# Side-chain substitutions at the interface of a minibinder with RaiA

Target, ribosome-associated translation inhibitor RaiA from a candidate division TA06 bacterium: MKNKLELTARHFDLTDNIRDFVEKKLTKFDKHNKYIINMRMVLEQENNRNHVELTIKTRDTIFSSKDEGYDLYISIDNVVDKMHSQLFKHRELFETRRKSS

Starting 70-residue minibinder: DLAELRAEIRRAAKEILSRPEADLQAAMQDFSERYYPFFADLDDDDSPEAREIKRLFKRYSREFNRRAEQ

The site on the target combined helical residues (including N17, F21, K24, K25, Y73, I74, D77 and D81) with strand and loop residues (N48, R49 and D67 to D71). The binder faced it with helices 2 and 3. All structures were modeled, and every effect on binding is a prediction drawn from them.

## Helix 2 and the target helices

With Q29M and A40K, both in helix 2, predicted affinity improved greatly over the starting design. M29 had no steady contact, where Q29 had grazed target Y70 and Y73. K40 lay against target F21 and K24, as alanine had, and the backbone of binder F39 gained a hydrogen bond to target K25. Neither substitution could be credited alone, and both were carried forward.

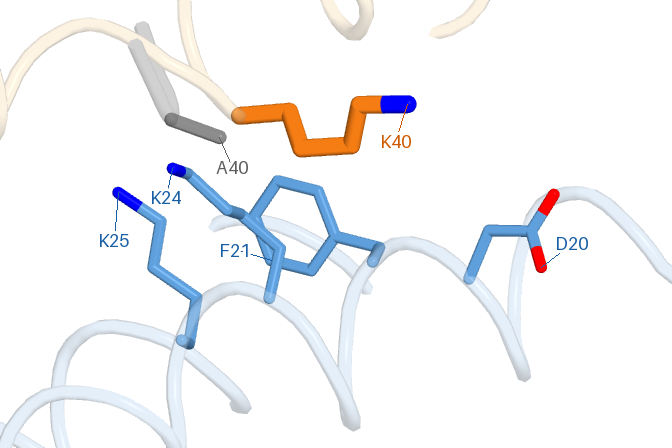
A40K near target F21, K24 and K25, with the old side chain gray, the new one orange and target residues blue. These views use one predicted model apiece and draw its polar contacts as dashes; a bond that most other predictions lack is treated as absent in the text.

For the mutant carrying S32T and D43L, modeled association was strongly disfavored relative to the best design so far. Binder S32 had hydrogen-bonded to target D71, and D43 had formed salt bridges with target K25 and K28. In a shifted pose, T32 rested on target Y73 and L43 on target F21 and K24. Nonpolar contact apparently did not repay the lost polar pairings.

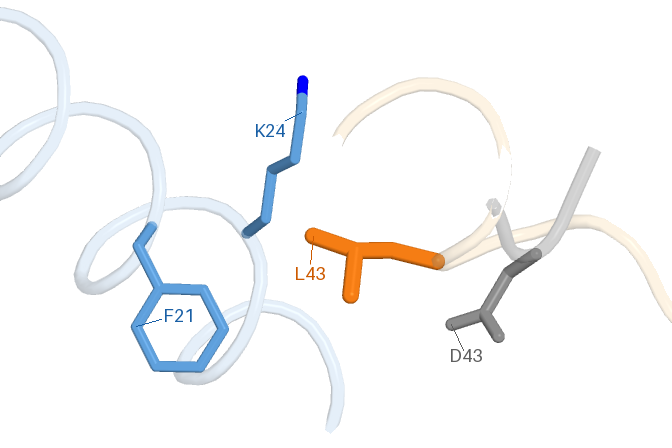
D43L near target F21 and K24, with the old binder laid onto the new pose.

## Helix 3 and the loop around target Y70

Carrying N65H, A68V and E69K, the binder was predicted to bind far worse than the best design so far. No reliable pose emerged. Binder N65 had hydrogen-bonded to the backbone of target Y70, A68 had touched that tyrosine, and E69 had paired with target R49. A lysine facing the arginine could be repulsive, although its effect was not isolated.

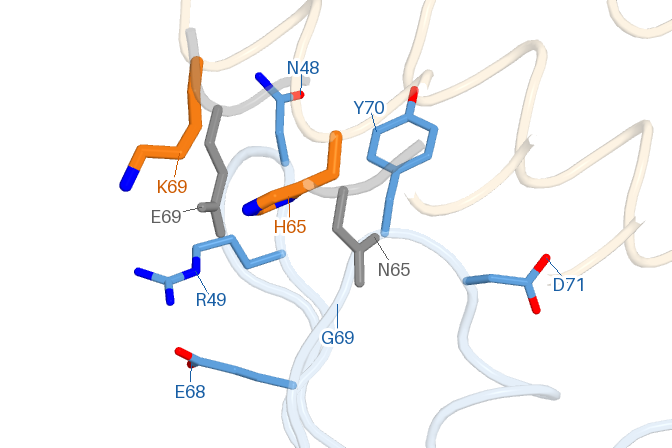
N65H and E69K near target R49, G69 and Y70.

The single mutant N65V also performed far worse in the model than the best design so far, and could not be placed with confidence. A valine side chain cannot hydrogen-bond as asparagine did to the target Y70 backbone, so this design probably depended on that bond.

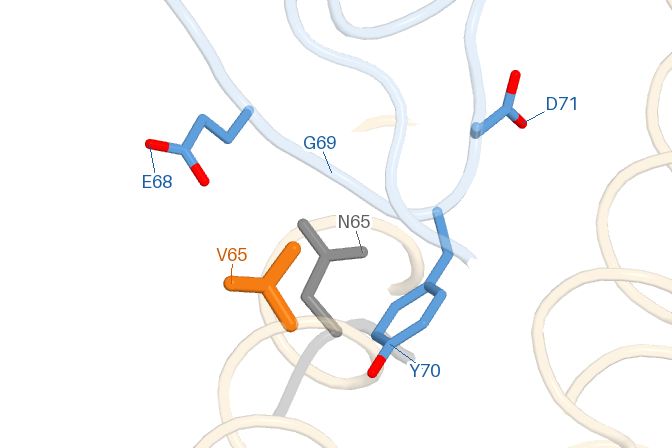
N65V near target E68, G69, Y70 and D71.

The E69D mutant was expected to bind more tightly than the best design so far. D69 kept the salt bridge to target R49 and added a hydrogen bond to target Y70, while binder D41 gained a salt bridge to target K24. The shorter side chain may have placed its carboxylate to serve both neighbors. E69D was retained.

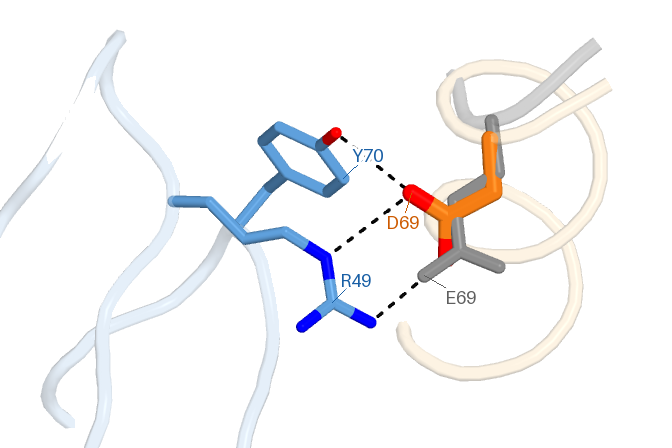
E69D near target R49 and Y70.

Combining Q25M, E33I and N65L gave a complex predicted to be much looser than that of the best design so far, with no dependable pose. Nonpolar groups replaced the binder side chains that had hydrogen-bonded to target N48 (Q25) and the target Y70 backbone (N65), a plausible cause. E33 had only brushed target N17 and Y73.

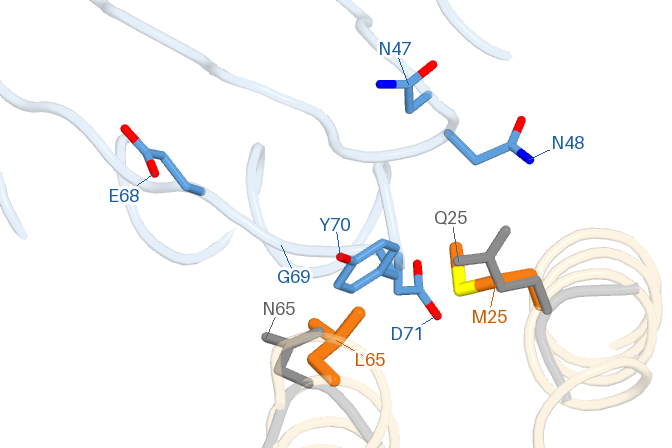
N65L and Q25M near target N48, G69 and Y70, with the mutant laid onto the earlier pose.

## The two flanks of the interface

With D44E, in the loop after helix 2, predicted affinity stayed about level with the best design so far. Both acids formed a salt bridge with target K24, and the glutamate also lay against it. Charge seemed to matter more than length here. D44 was kept.

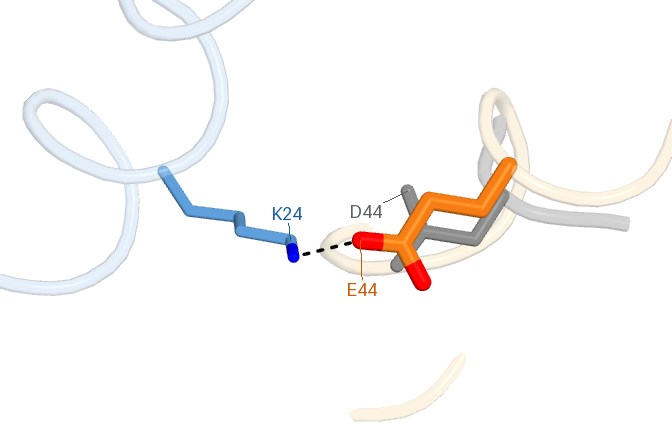
D44E beside target K24.

For the mutant with M28I, K40A and N65V, computed association was far less favorable than for the best design so far, and the pose was uncertain. Binder M28 had contacted target D71, and K40 target F21 and K24. Since N65V alone had been damaging, little could be inferred about the other two substitutions.

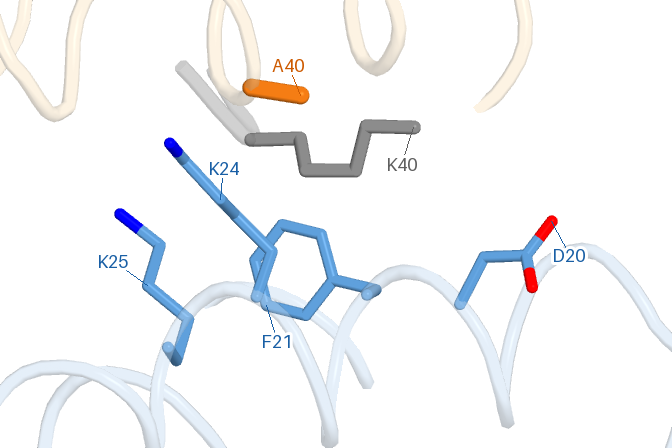
K40A near target F21, K24 and K25, with the mutant laid onto the earlier pose.

Carrying Q25M and A68G, the binder was modeled as binding much worse than the best design so far. M25 touched target N48 and Y70 but lacked the glutamine's hydrogen bond to N48. G68 exchanged side-chain packing on target Y70 for a backbone hydrogen bond, while binder D69 lost its bond to that residue. Glycine may also have destabilized helix 3.

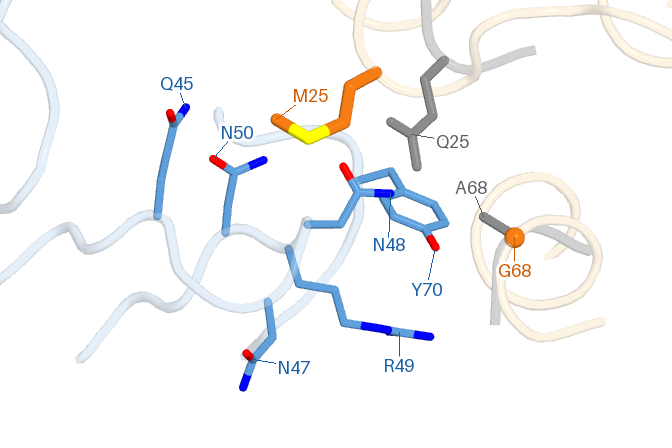
Q25M and A68G near target N48, R49 and Y70.

The F57Q and D69E mutant performed far below the best design so far in the prediction. Binder F57 had only skimmed target I74, and Q57 made no lasting contact. The pose shifted, and E69 held neither target R49 nor Y70. The reversal at position 69 agreed with the earlier preference for aspartate, but F57Q may have contributed.

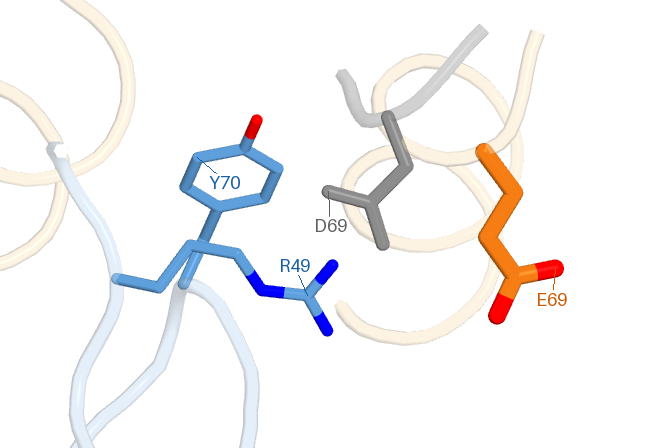
D69E near target R49 and Y70.

The mutant with S32G, Y36F and K40G was expected to bind much less tightly than the best design so far. G32 lost the hydrogen bond to target D71. F36 packed against target N17, F21 and Y73 but lacked the hydroxyl that had bonded to N17, and G40 scarcely reached target F21 and K24. Two glycines probably also weakened helix 2.

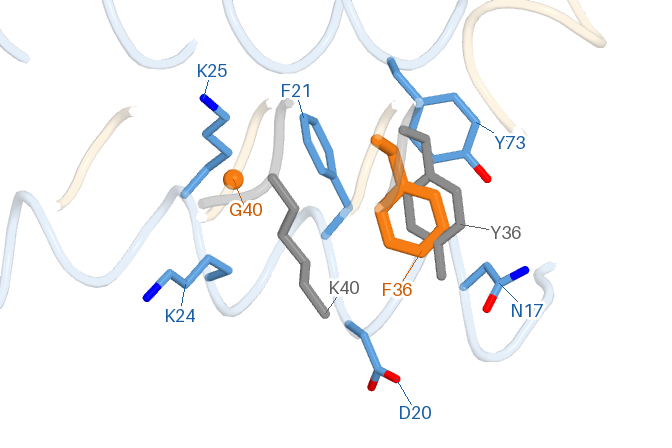
Y36F and K40G near target N17, F21, K24 and Y73.

Together, K40Y, D41E and N65V were predicted to leave binding far looser than in the best design so far. No credible pose remained to show whether Y40 could cover target F21 or E41 could keep the salt bridge to target K24. Removing the hydrogen bond of binder N65 may again have sufficed.

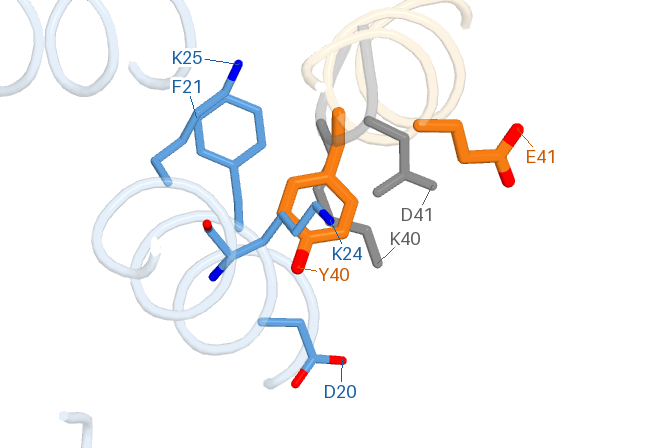
K40Y and D41E near target F21, K24 and K25, with the mutant laid onto the earlier pose.

## Positions 28, 29, 57 and 61 and their neighbors

With M28I, S61D and N65V, predicted affinity rose above that of the best design so far. The pose shifted, and I28 packed on target Y70 where methionine had met target D71. D61 left the serine's contact with target I74, lay against target G69 and hydrogen-bonded to the target Y70 backbone, despite the nearby negative charge of target D67. V65 nestled against target R49, E68 and Y70.

D61 thus appeared to take over the backbone bond from N65, which would explain why valine was now tolerated, although no mutant isolated S61D. Binder M29 now reached target N48, and binder Y36 met target Y70 and D71. All three substitutions were carried forward.

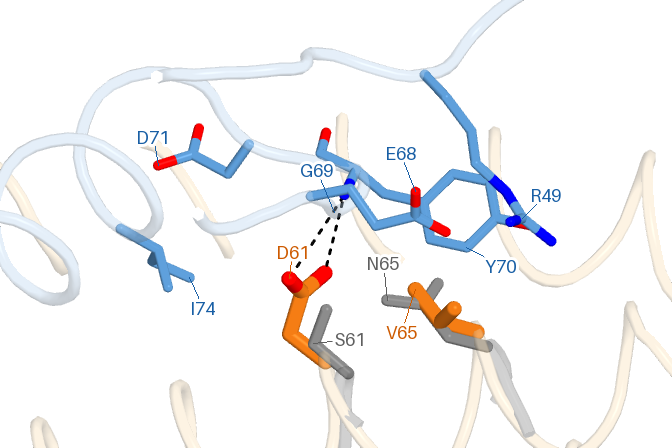
N65V and S61D near target R49, G69 and Y70, with the old binder laid onto the new pose.

For the mutant bearing Q25E, F57Y and D69E, modeled association was disfavored relative to the best design so far. E25 gained a hydrogen bond to target Y70, Y57 remained marginal at target I74, and E69 kept the salt bridge to target R49. These contacts did not explain the decline, though binder Y36 moved from target Y70 and I74 to Y73.

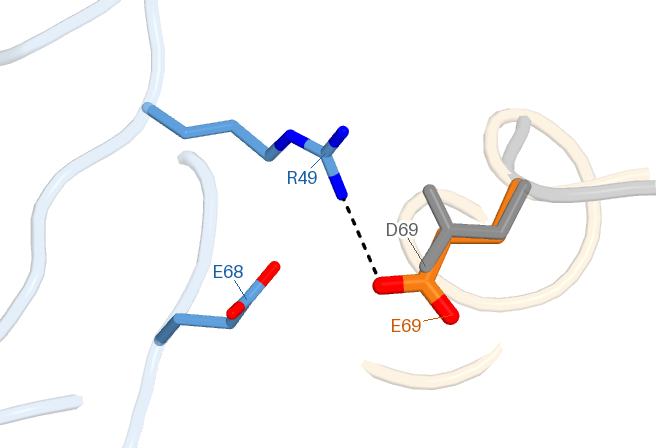
D69E near target R49 and E68.

Carrying F57W alone, the binder was predicted to bind far worse than the best design so far. Tryptophan made more contact than phenylalanine, packing on target D71 and I74 and hydrogen-bonding to D71. However, the pose shifted, parting binder M29 from target N48 and binder Y36 from target Y70 and D71. The larger ring probably displaced a better arrangement.

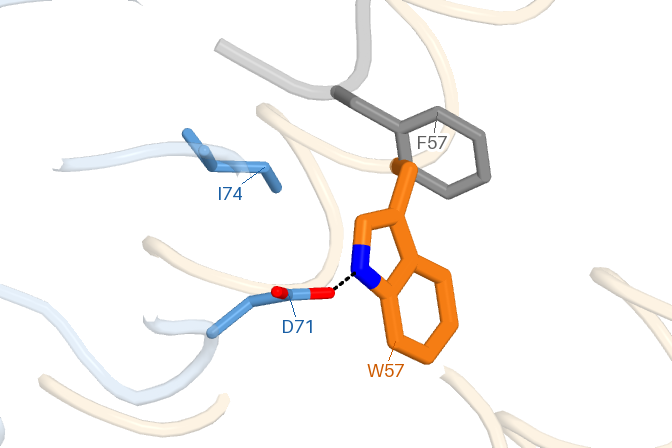
F57W near target D71 and I74.

The mutant with M29R, F57W and D61N likewise performed far worse in the model than the best design so far. R29 hardly reached target N48, whereas methionine had packed on both N48 and Y70. W57 again bonded to target D71, and N61 lay on target I74 without the bond to the target Y70 backbone. Given the effect of F57W alone, the cost of the other substitutions was unclear.

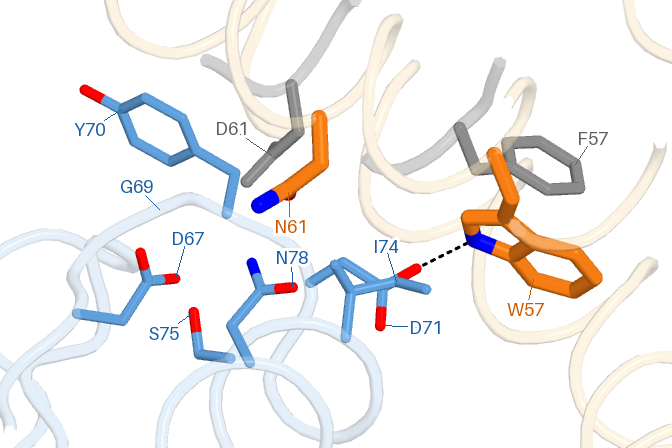
D61N and F57W near target Y70, D71 and I74.

The I28K mutant was expected to bind much less tightly than the best design so far, and yielded no trustworthy pose. Isoleucine had rested on target Y70. A flexible, charged lysine was presumably a poor replacement in this nonpolar contact.

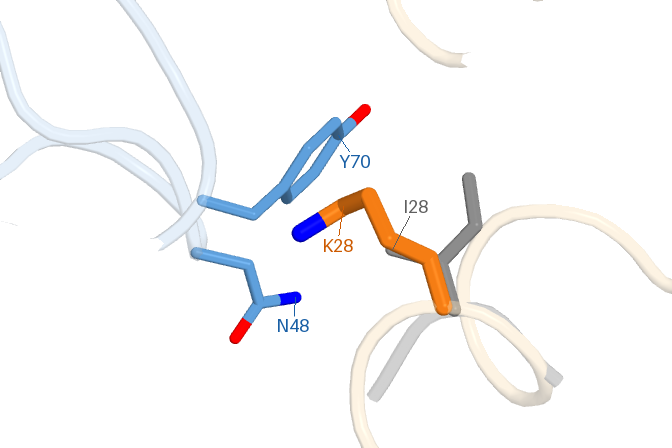
I28K near target N48 and Y70, with the mutant laid onto the earlier pose.

Pairing M29I with K40L gave a complex computed to be far looser than that of the best design so far, with an unresolved pose. Binder M29 had spanned target N48 and Y70, and K40 had by then settled on target Y73. The shorter, branched replacements may have lacked the necessary reach, but their effects were not separated.

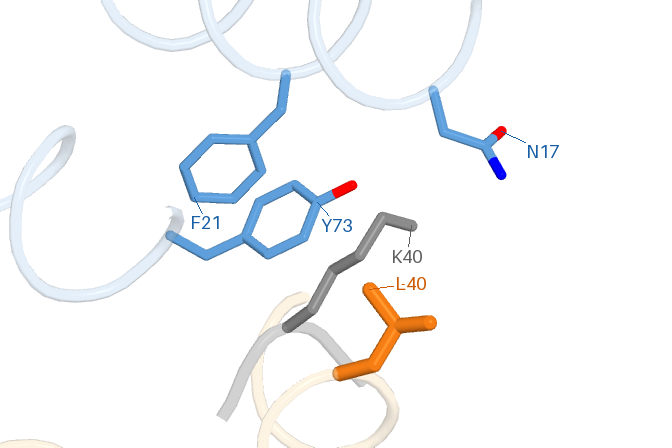
K40L near target N17, F21 and Y73, with the mutant laid onto the earlier pose.

With M29F, F57I and D61N, predicted affinity fell far below that of the best design so far, and no convincing pose was found. The substitutions altered the contact of binder M29 with target N48 and Y70, the light touch of F57 on target I74, and the residue bonding to the target Y70 backbone. Any of these could have been responsible.

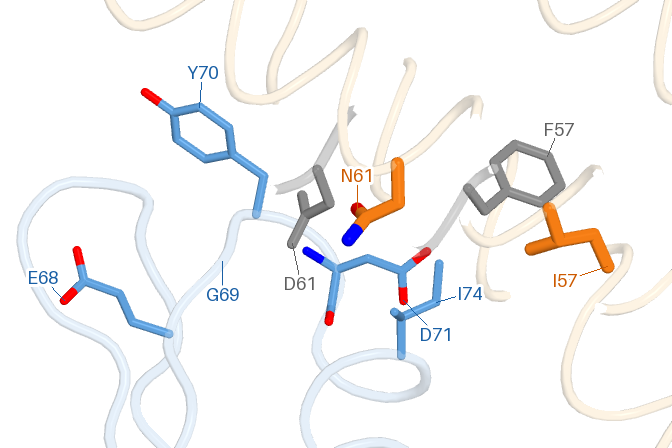
D61N and F57I near target G69, Y70 and I74.

## The resulting interface

The best design overall carried M28I, Q29M, A40K, S61D, N65V and E69D. It had a confidently modeled interface and was predicted to bind far better than the starting design.

Its sequence: DLAELRAEIRRAAKEILSRPEADLQAAIMDFSERYYPFFKDLDDDDSPEAREIKRLFKRYDREFVRRADQ

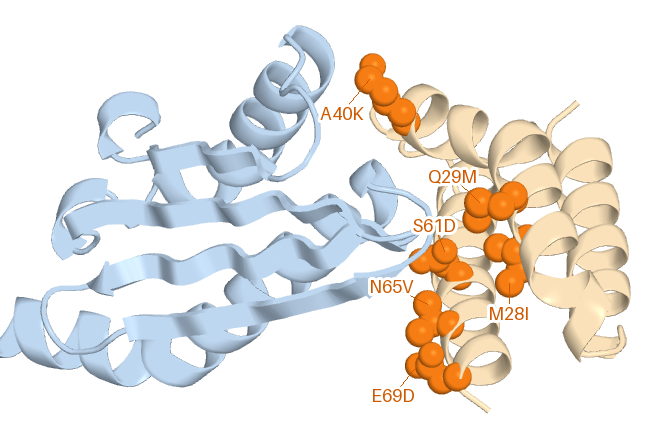
The final complex, with the target pale blue, the binder pale orange and side chains differing from the start as orange spheres.

The predictions favored a binder that surrounded target Y70 with nonpolar and aromatic side chains (I28, M29, Y36, F64 and V65) and hydrogen-bonded to its backbone. Binder N65 supplied that bond at first and D61 later; valine at position 65 was favored only alongside D61 and I28.

On the target helices, binder F39 covered Y73, I74 and D77, and binder K40 rested on Y73. The favored design also matched charges around this patch: binder D43 faced target K24 and K25, an acid of either length at binder position 44 had served target K24, and binder K58 faced target D77 and D81. Opposite target R49, the models preferred a short acid at position 69.

The predictions argued against leaving the target Y70 backbone without a partner, placing lysine at binder position 28, or enlarging binder F57 to tryptophan. Mutants that put glycine into the contact helices or removed the charge at position 43 also fared poorly, though always alongside other substitutions. Added contact at one position was not favored when the rest of the interface moved out of place.